# Mutating a nanobody against the MRH domain of glucosidase 2 subunit beta

The target is the MRH domain of human glucosidase 2 subunit beta.

Target sequence: SQCYELTTNEYVYRLCPFKLVSQKPKLGGSPTSLGTWGSWIGPDHDKFSAMKYEQGTGCWQGPNRSTTVRLLCGKETMVTSTTEPSRCEYLMELMTPAACPE

Starting nanobody, numbered sequentially along the chain: EVQLVESGGGLVQPGGSLRLSCAASGFTFSNYVMSWVRQAPGKGLEWIGRIYTGGDTDYNPSLESLVTISRDNSKNTLYLQMNSLRAEDTATYYCARDIDPGSGGGLLGLAYWGQGTTVTVSS

This is the structural model for those sequences.
């Protein structure tokens, strides 16, 4: 039930694993859903390396917001970046010990 | 601090082409959606288009045939290629970080503007 946050100049991005990804304006305002838990989407040999969150808030002239979360090996669990590679499609990187080999 | 510096403006003949550059510093350029905007003398701001971190682009439909936006993340540089220029394309051209591209209208999510570069299309 723990959530993880990344604060940028403009937004606080929040990942609640297996629940929700959201963005909240840093200066105030309601959070916007960037997707709710969908599925694991990693490649066949590493299926649990990426999460997909879907069906987020509607987007002007685009698909409903969605987020891919890539899991990377790290000592702590923390969100390290969030970007928007395509209109309303977000890419988030999560460091976590769970992504480390042995 | 965030800095955006446009260059490449100047005088060009009608029918000509011009490529503008926007040099970025003070932030991780490759992580940000970027936009171009222009302002003709005595007119309001007109959003030209944006480029996402993965390279996809959105354009103002009225300008789509005249412009191409690209980026070179290794050089921290945003580009605007303009072709078949007309007198009405005379304007100051700005680049900006686009922090809310999904909010609609193109202009609403823009922050951290450059100083602009002036393009004059005249014989």
């Amino acid at each position: 039930s723990q959530c993880y946050e990344l604060t940028t100049n403009e937004y606080v991005y929040r990942l609640c694993p297996f629940k929700l990804v959201s963005q909240k304006p840093k200066l105030g305002g309601s959070p916007t859903s960037l997707g709710t838990w969908g599925s694991w989407i990693g490649p066949d040999h590493d299926k649990f390396s990426a999460m997909k969150y879907e069906q987020g808030t509607g987007c002007w002239q685009g698909p409903n917001r969605s987020t891919t979360v890539r899991l990377l090996c790290g000592k702590e669990t923390m969100v390290t970046s969030t970007t928007e590679p395509s209109r309303c499609e977000y890419l988030m990187e999560l460091m976590t010990p769970a992504a480390c080999p042995e | 601090e965030v800095q955006l510096v446009e260059s490449g403006g100047g005088l060009v003949q009608p029918g000509g082409s011009l490529r503008l550059s926007c040099a970025a510093s003070g932030f991780t350029f490759s992580n940000y959606v970027m936009s171009w905007v222009r302002q003709a003398p005595g007119k309001g701001l007109e959003w030209i288009g944006r480029i996402y971190t993965g390279g996809d682009t959105d354009y103002n439909p009225s300008l789509e045939s005249l412009v191409t936006i690209s980026r070179d993340n290794s050089k921290n540089t945003l580009y605007l290629q303009m072709n078949s220029l007309r007198a009405e394309d005379t304007a100051t051209y700005y680049c900006a970080r686009d922090i809310d591209p999904g909010s609609g209208g193109g202009l609403l999510g823009l922050a951290y503007w450059g100083q602009g570069t002036t393009v004059t299309v005249s014989s």

Every structure and every effect on binding described here is a computational prediction, and none has been measured.

## The CDR3 loop

How does the starting nanobody respond to G105I?

It comes out ahead in the prediction, and G105I joins the baseline. Gly105 only grazes the target's Trp60, and Ile105 makes no lasting contact with the target, so the contacts do not explain the gain. Replacing a flexible glycine may help the loop hold its shape.

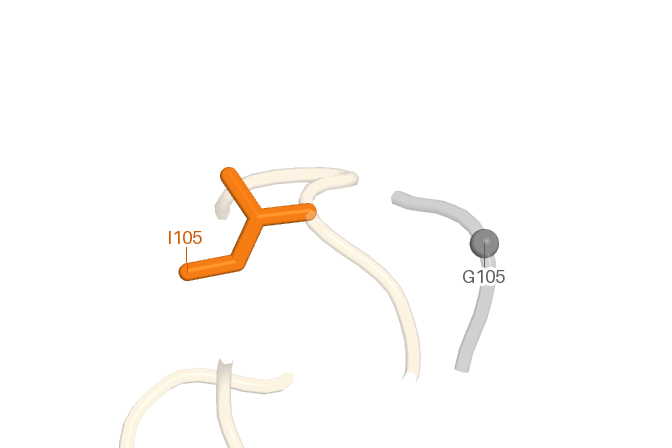
G105I with the old binder laid onto the new pose, the old residue gray and the new one orange; target residues, blue in close-ups, are too distant to be drawn here. These views use one predicted model apiece and draw its polar contacts as dashes; the discussion ignores those that don't recur across predictions.

What happens when another CDR3 glycine is replaced, through G102Y?

The predicted effect is strongly negative. Gly102 makes a backbone-to-backbone hydrogen bond with the target's Trp60, whereas the tyrosine design cannot be placed reliably on the target. Such a close approach probably depends on glycine's small size or its freedom to bend.

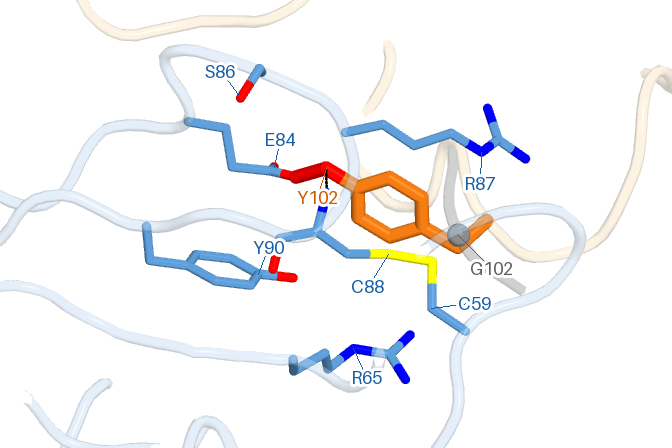
G102Y with target residues Cys59, Arg65, Glu84, Ser86, Arg87, Cys88 and Tyr90.

How does I99R+D100L compare with the baseline?

This design falls far behind in the prediction. In the baseline, Ile99 rests against the target's Glu10 and has a backbone hydrogen bond to its Tyr11, while Asp100 forms a salt bridge with its Arg65. The mutant has no dependable pose. Adding a positive charge and removing a negative one near an arginine could be unfavorable, but this design cannot separate the two mutations.

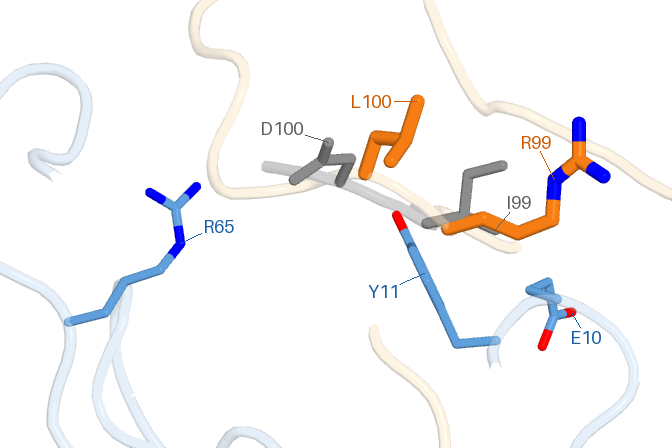
I99R+D100L with target residues Glu10, Tyr11 and Arg65.

What does D100L do alone?

Its predicted effect is also strongly negative. Leucine is close to aspartate in size but cannot pair with the charge of the target's Arg65, and no convincing complex emerges. D100L is thus enough to cause a large loss, which leaves the effect of I99R unknown.

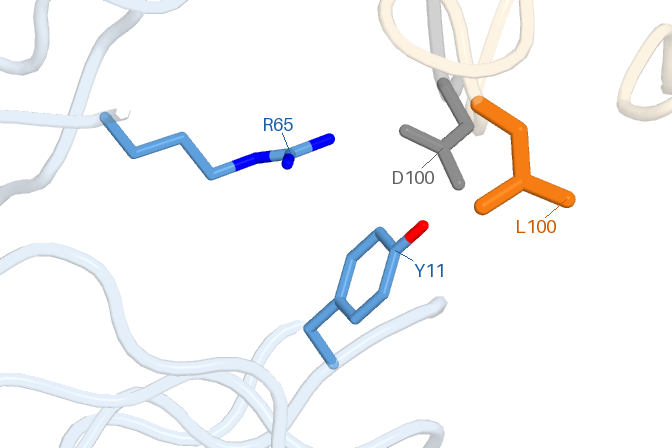
D100L with target residues Tyr11 and Arg65.

## Aspartates in CDR2 and CDR3

What follows from D56N, which removes a charge from CDR2?

The design comes out about level in the prediction, so the baseline keeps Asp56. Both aspartate and asparagine hydrogen-bond to the target's Ser86, suggesting that this contact does not need a charge. Elsewhere, the binder's Tyr52 gains a hydrogen bond to target Arg87 and loses its packing against target Glu84, which the binder's Pro101 now touches. The binder's Arg50 also comes near the like charge of Arg87.

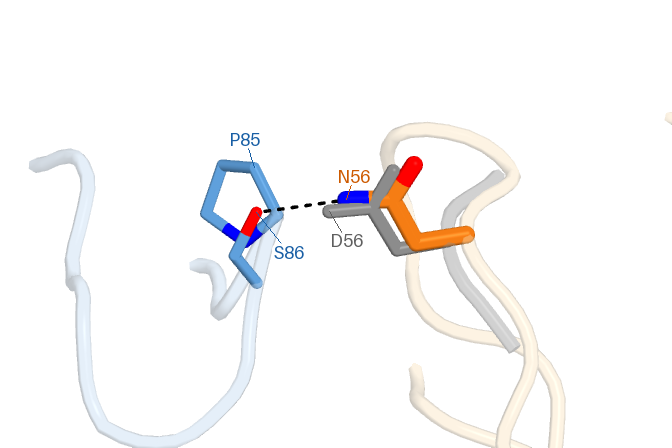
D56N with target residues Pro85 and Ser86.

Back in CDR3, how does D100I fare?

It lands far behind in the prediction. Isoleucine branches differently from leucine but is just as unable to form the salt bridge to the target's Arg65, and the binder's placement becomes uncertain.

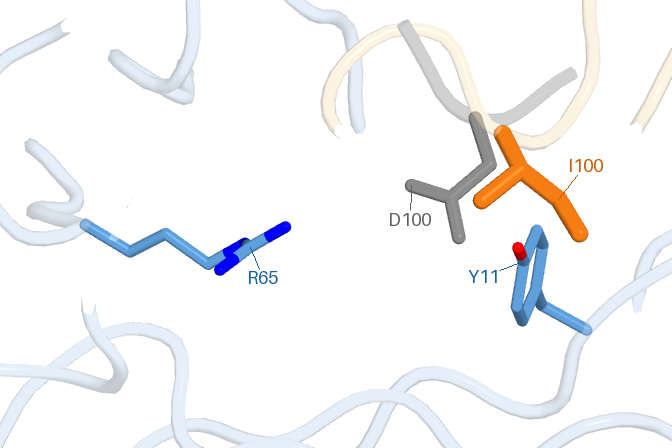
D100I with target residues Tyr11 and Arg65.

## Around the target's Glu84–Arg87 loop and Arg65

What is the effect of G54D in CDR2?

The predicted effect is large and negative. The backbone of Gly54 hydrogen-bonds to that of the target's Pro85, and with aspartate there is no trustworthy pose. A side chain may crowd this meeting of backbones or disfavor a turn that glycine adopts easily.

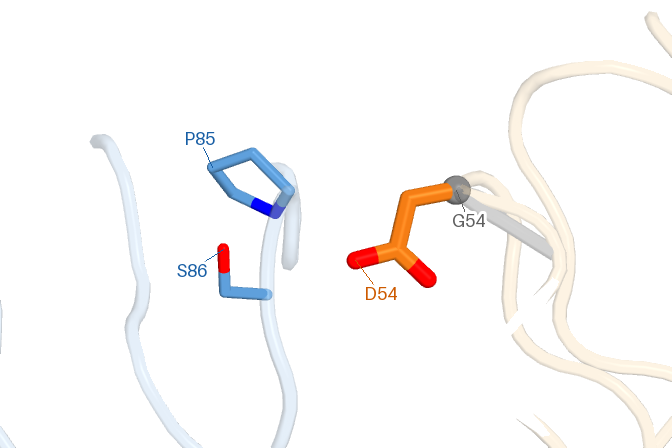
G54D with target residues Pro85 and Ser86, the old binder laid onto the new pose.

Where does Y52S leave the design?

It comes out far behind in the prediction. Tyr52 lies along the target's Glu84, Pro85, Ser86 and Arg87, while the serine design finds no reliable position. Serine keeps a hydroxyl but lacks the broad ring, which is probably what this stretch of the target needs.

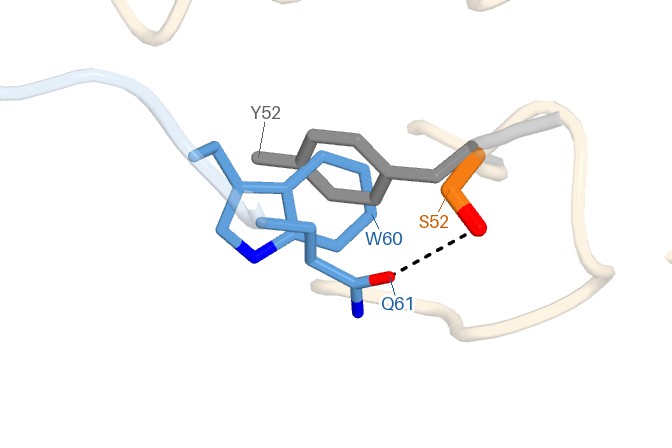
Y52S with target residues Trp60 and Gln61, the old binder laid onto the new pose.

What happens when D100W puts an aromatic side chain into CDR3?

The predicted effect is sharply negative. The salt bridge to the target's Arg65 is no longer possible, and no clear pose replaces it. Three hydrophobic side chains of different shapes give the same result, which points to the lost carboxylate as the likely cause.

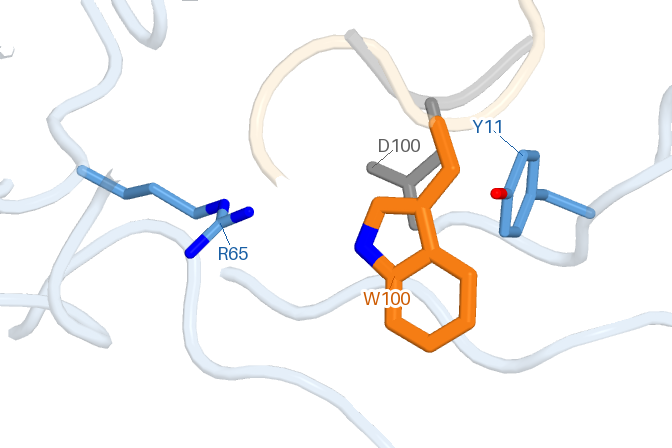
D100W with target residues Tyr11 and Arg65.

How does CDR2 respond to Y52N+D56S?

The pair comes out far behind in the prediction. The baseline has Tyr52 spread over the target's loop and Asp56 bonded to its Ser86, but the new design's contacts cannot be assigned with confidence. Loss of the ring would fit the Y52S result, although D56S may contribute too.

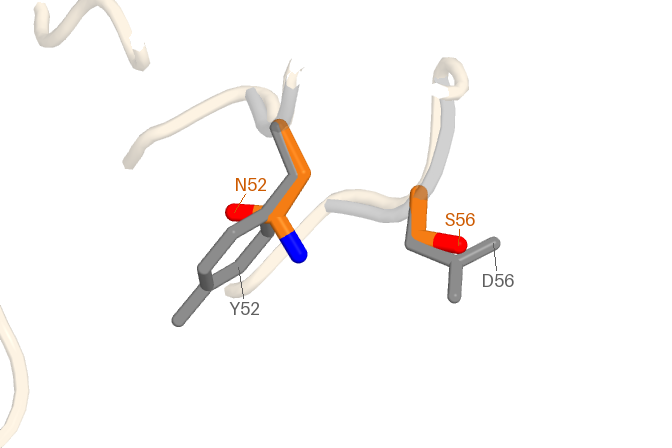
Y52N+D56S with the old binder laid onto the new pose and no target residue near enough to draw.

## The base of CDR3 and the target's Glu10

What does R97H do to the baseline, which so far carries only G105I?

The predicted effect is positive, and R97H is carried forward. Arg97 forms a salt bridge with the target's Glu10, and His97 makes a hydrogen bond to it instead. Histidine is shorter, less flexible and usually neutral, so it may fit here more easily while keeping a polar contact. The binder's Tyr52 also gains a hydrogen bond to target Arg87, and the binder's Arg50 approaches that same arginine. Both shifts appear with D56N without a net benefit, so they are a doubtful explanation.

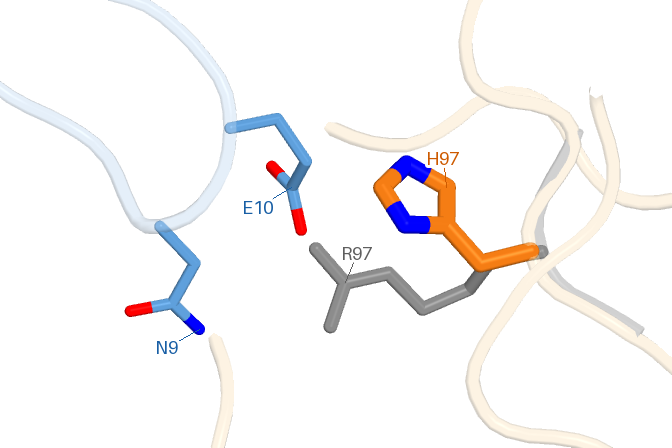
R97H with target residues Asn9 and Glu10.

## CDR1 and CDR2 around the target's Thr83

How does N31S+G54W compare with this baseline?

It comes out far behind in the prediction. Before the mutations, Asn31 touches the target's Thr83 and Gly54 bonds to the backbone of its Pro85; afterward, the arrangement is uncertain. Together with G54D, this suggests that position 54 has little tolerance for a side chain, though neither mutation is isolated here.

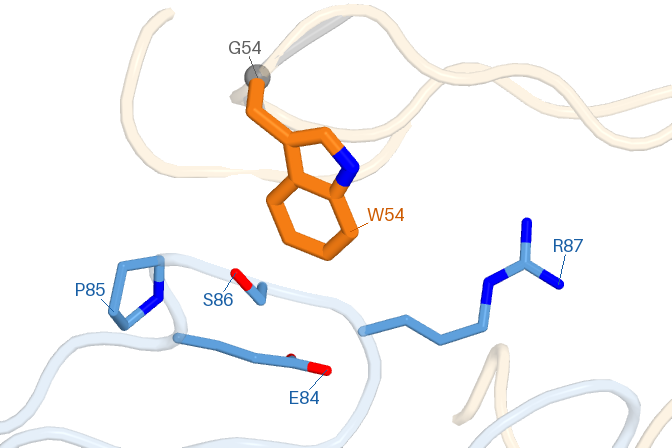
G54W with target residues Glu84, Pro85, Ser86 and Arg87, the old binder laid onto the new pose.

What results from S30H+T53Y?

A large negative effect is predicted. Ser30 merely brushes the target's Thr83, but Thr53 sits against its Thr83 and Glu84 and hydrogen-bonds to the Glu84 backbone. The mutant cannot be docked with confidence. Tyrosine may be too bulky for threonine's snug site, although a role for S30H cannot be excluded.

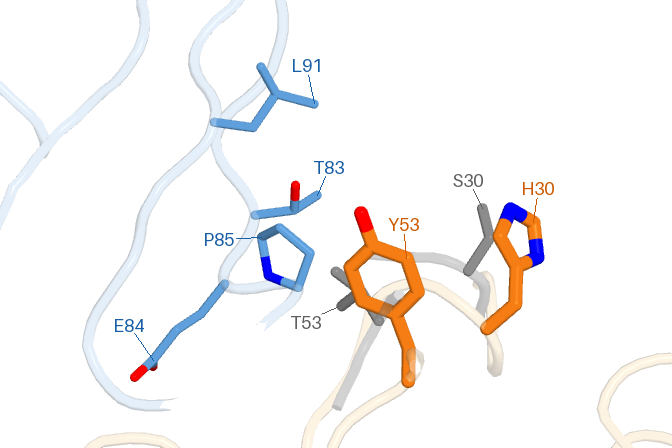
S30H+T53Y with target residues Thr83, Glu84, Pro85 and Leu91.

And what of N31Y+D58E?

This design comes out slightly ahead in the prediction, and both mutations enter the baseline. Where Asn31 touches the target's Thr83, Tyr31 also reaches Ser81, plausibly because a flat ring covers more of the strand. Glu58 keeps the salt bridge that Asp58 makes with target Arg87.

New hydrogen bonds link the binder's Tyr32, Tyr112 and Pro101 to the target's Asn9, Glu10 and Arg87, respectively, the last through the backbone. The binder's Tyr52 loses its bond to Arg87. The small gain cannot be assigned to either mutation alone.

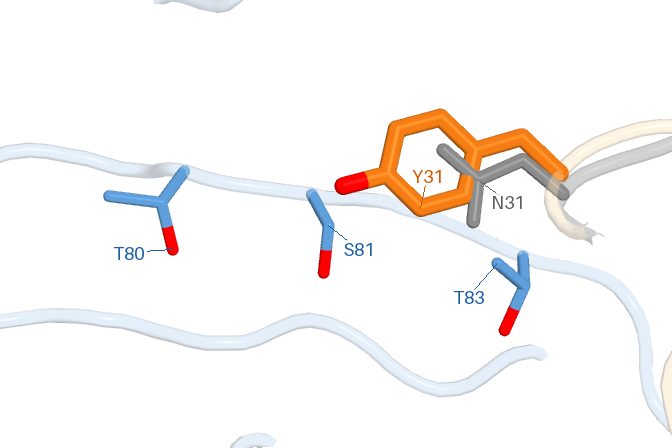
N31Y with target residues Thr80, Ser81 and Thr83.

## Near the target's Ser86 and Trp60

How does the baseline respond to D56N+G102Y?

The predicted effect is strongly negative. Asp56 now only skims the target's Pro85 and Ser86, while Gly102 still bonds to the backbone of its Trp60. The double mutant yields no reliable complex. G102Y is the likely cause, since on an earlier baseline it is very costly alone and D56N is neutral.

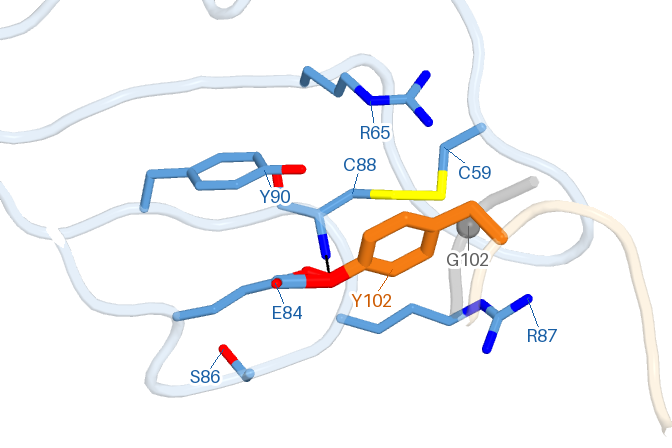
G102Y with target residues Cys59, Arg65, Glu84, Ser86, Arg87, Cys88 and Tyr90.

## What this target wants from a binder

The best design is N31Y+D58E+R97H+G105I. It comes out far ahead of the starting nanobody in the prediction, and its interface is modelled with moderate confidence.

Final sequence: EVQLVESGGGLVQPGGSLRLSCAASGFTFSYYVMSWVRQAPGKGLEWIGRIYTGGDTEYNPSLESLVTISRDNSKNTLYLQMNSLRAEDTATYYCAHDIDPGSGIGLLGLAYWGQGTTVTVSS

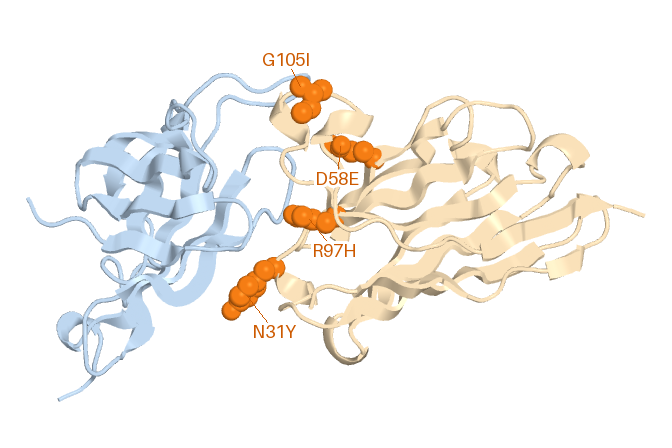
The final complex, with the target pale blue, the binder pale orange and the side chains that differ from the start as orange spheres.

The predictions favor a CDR2 that fits closely along the target from Thr83 to Arg87. On the binder, that means an aromatic ring at 52, a compact threonine at 53, glycine at 54 and an acid at 58. In CDR3, they favor Asp100 opposite the target's Arg65, Gly102 against its Trp60 backbone, and histidine over arginine at 97 beside its Glu10. Ile99 packs against the target's Glu10 and Tyr11, though it is never varied alone.

The binder has room for change elsewhere: isoleucine is favored over glycine at 105, position 56 accepts asparagine, and Tyr31 with Glu58 brings a slight predicted gain. The predictions argue against hydrophobic replacements for Asp100, small polar replacements for Tyr52, and bulky or charged side chains where the two backbones meet.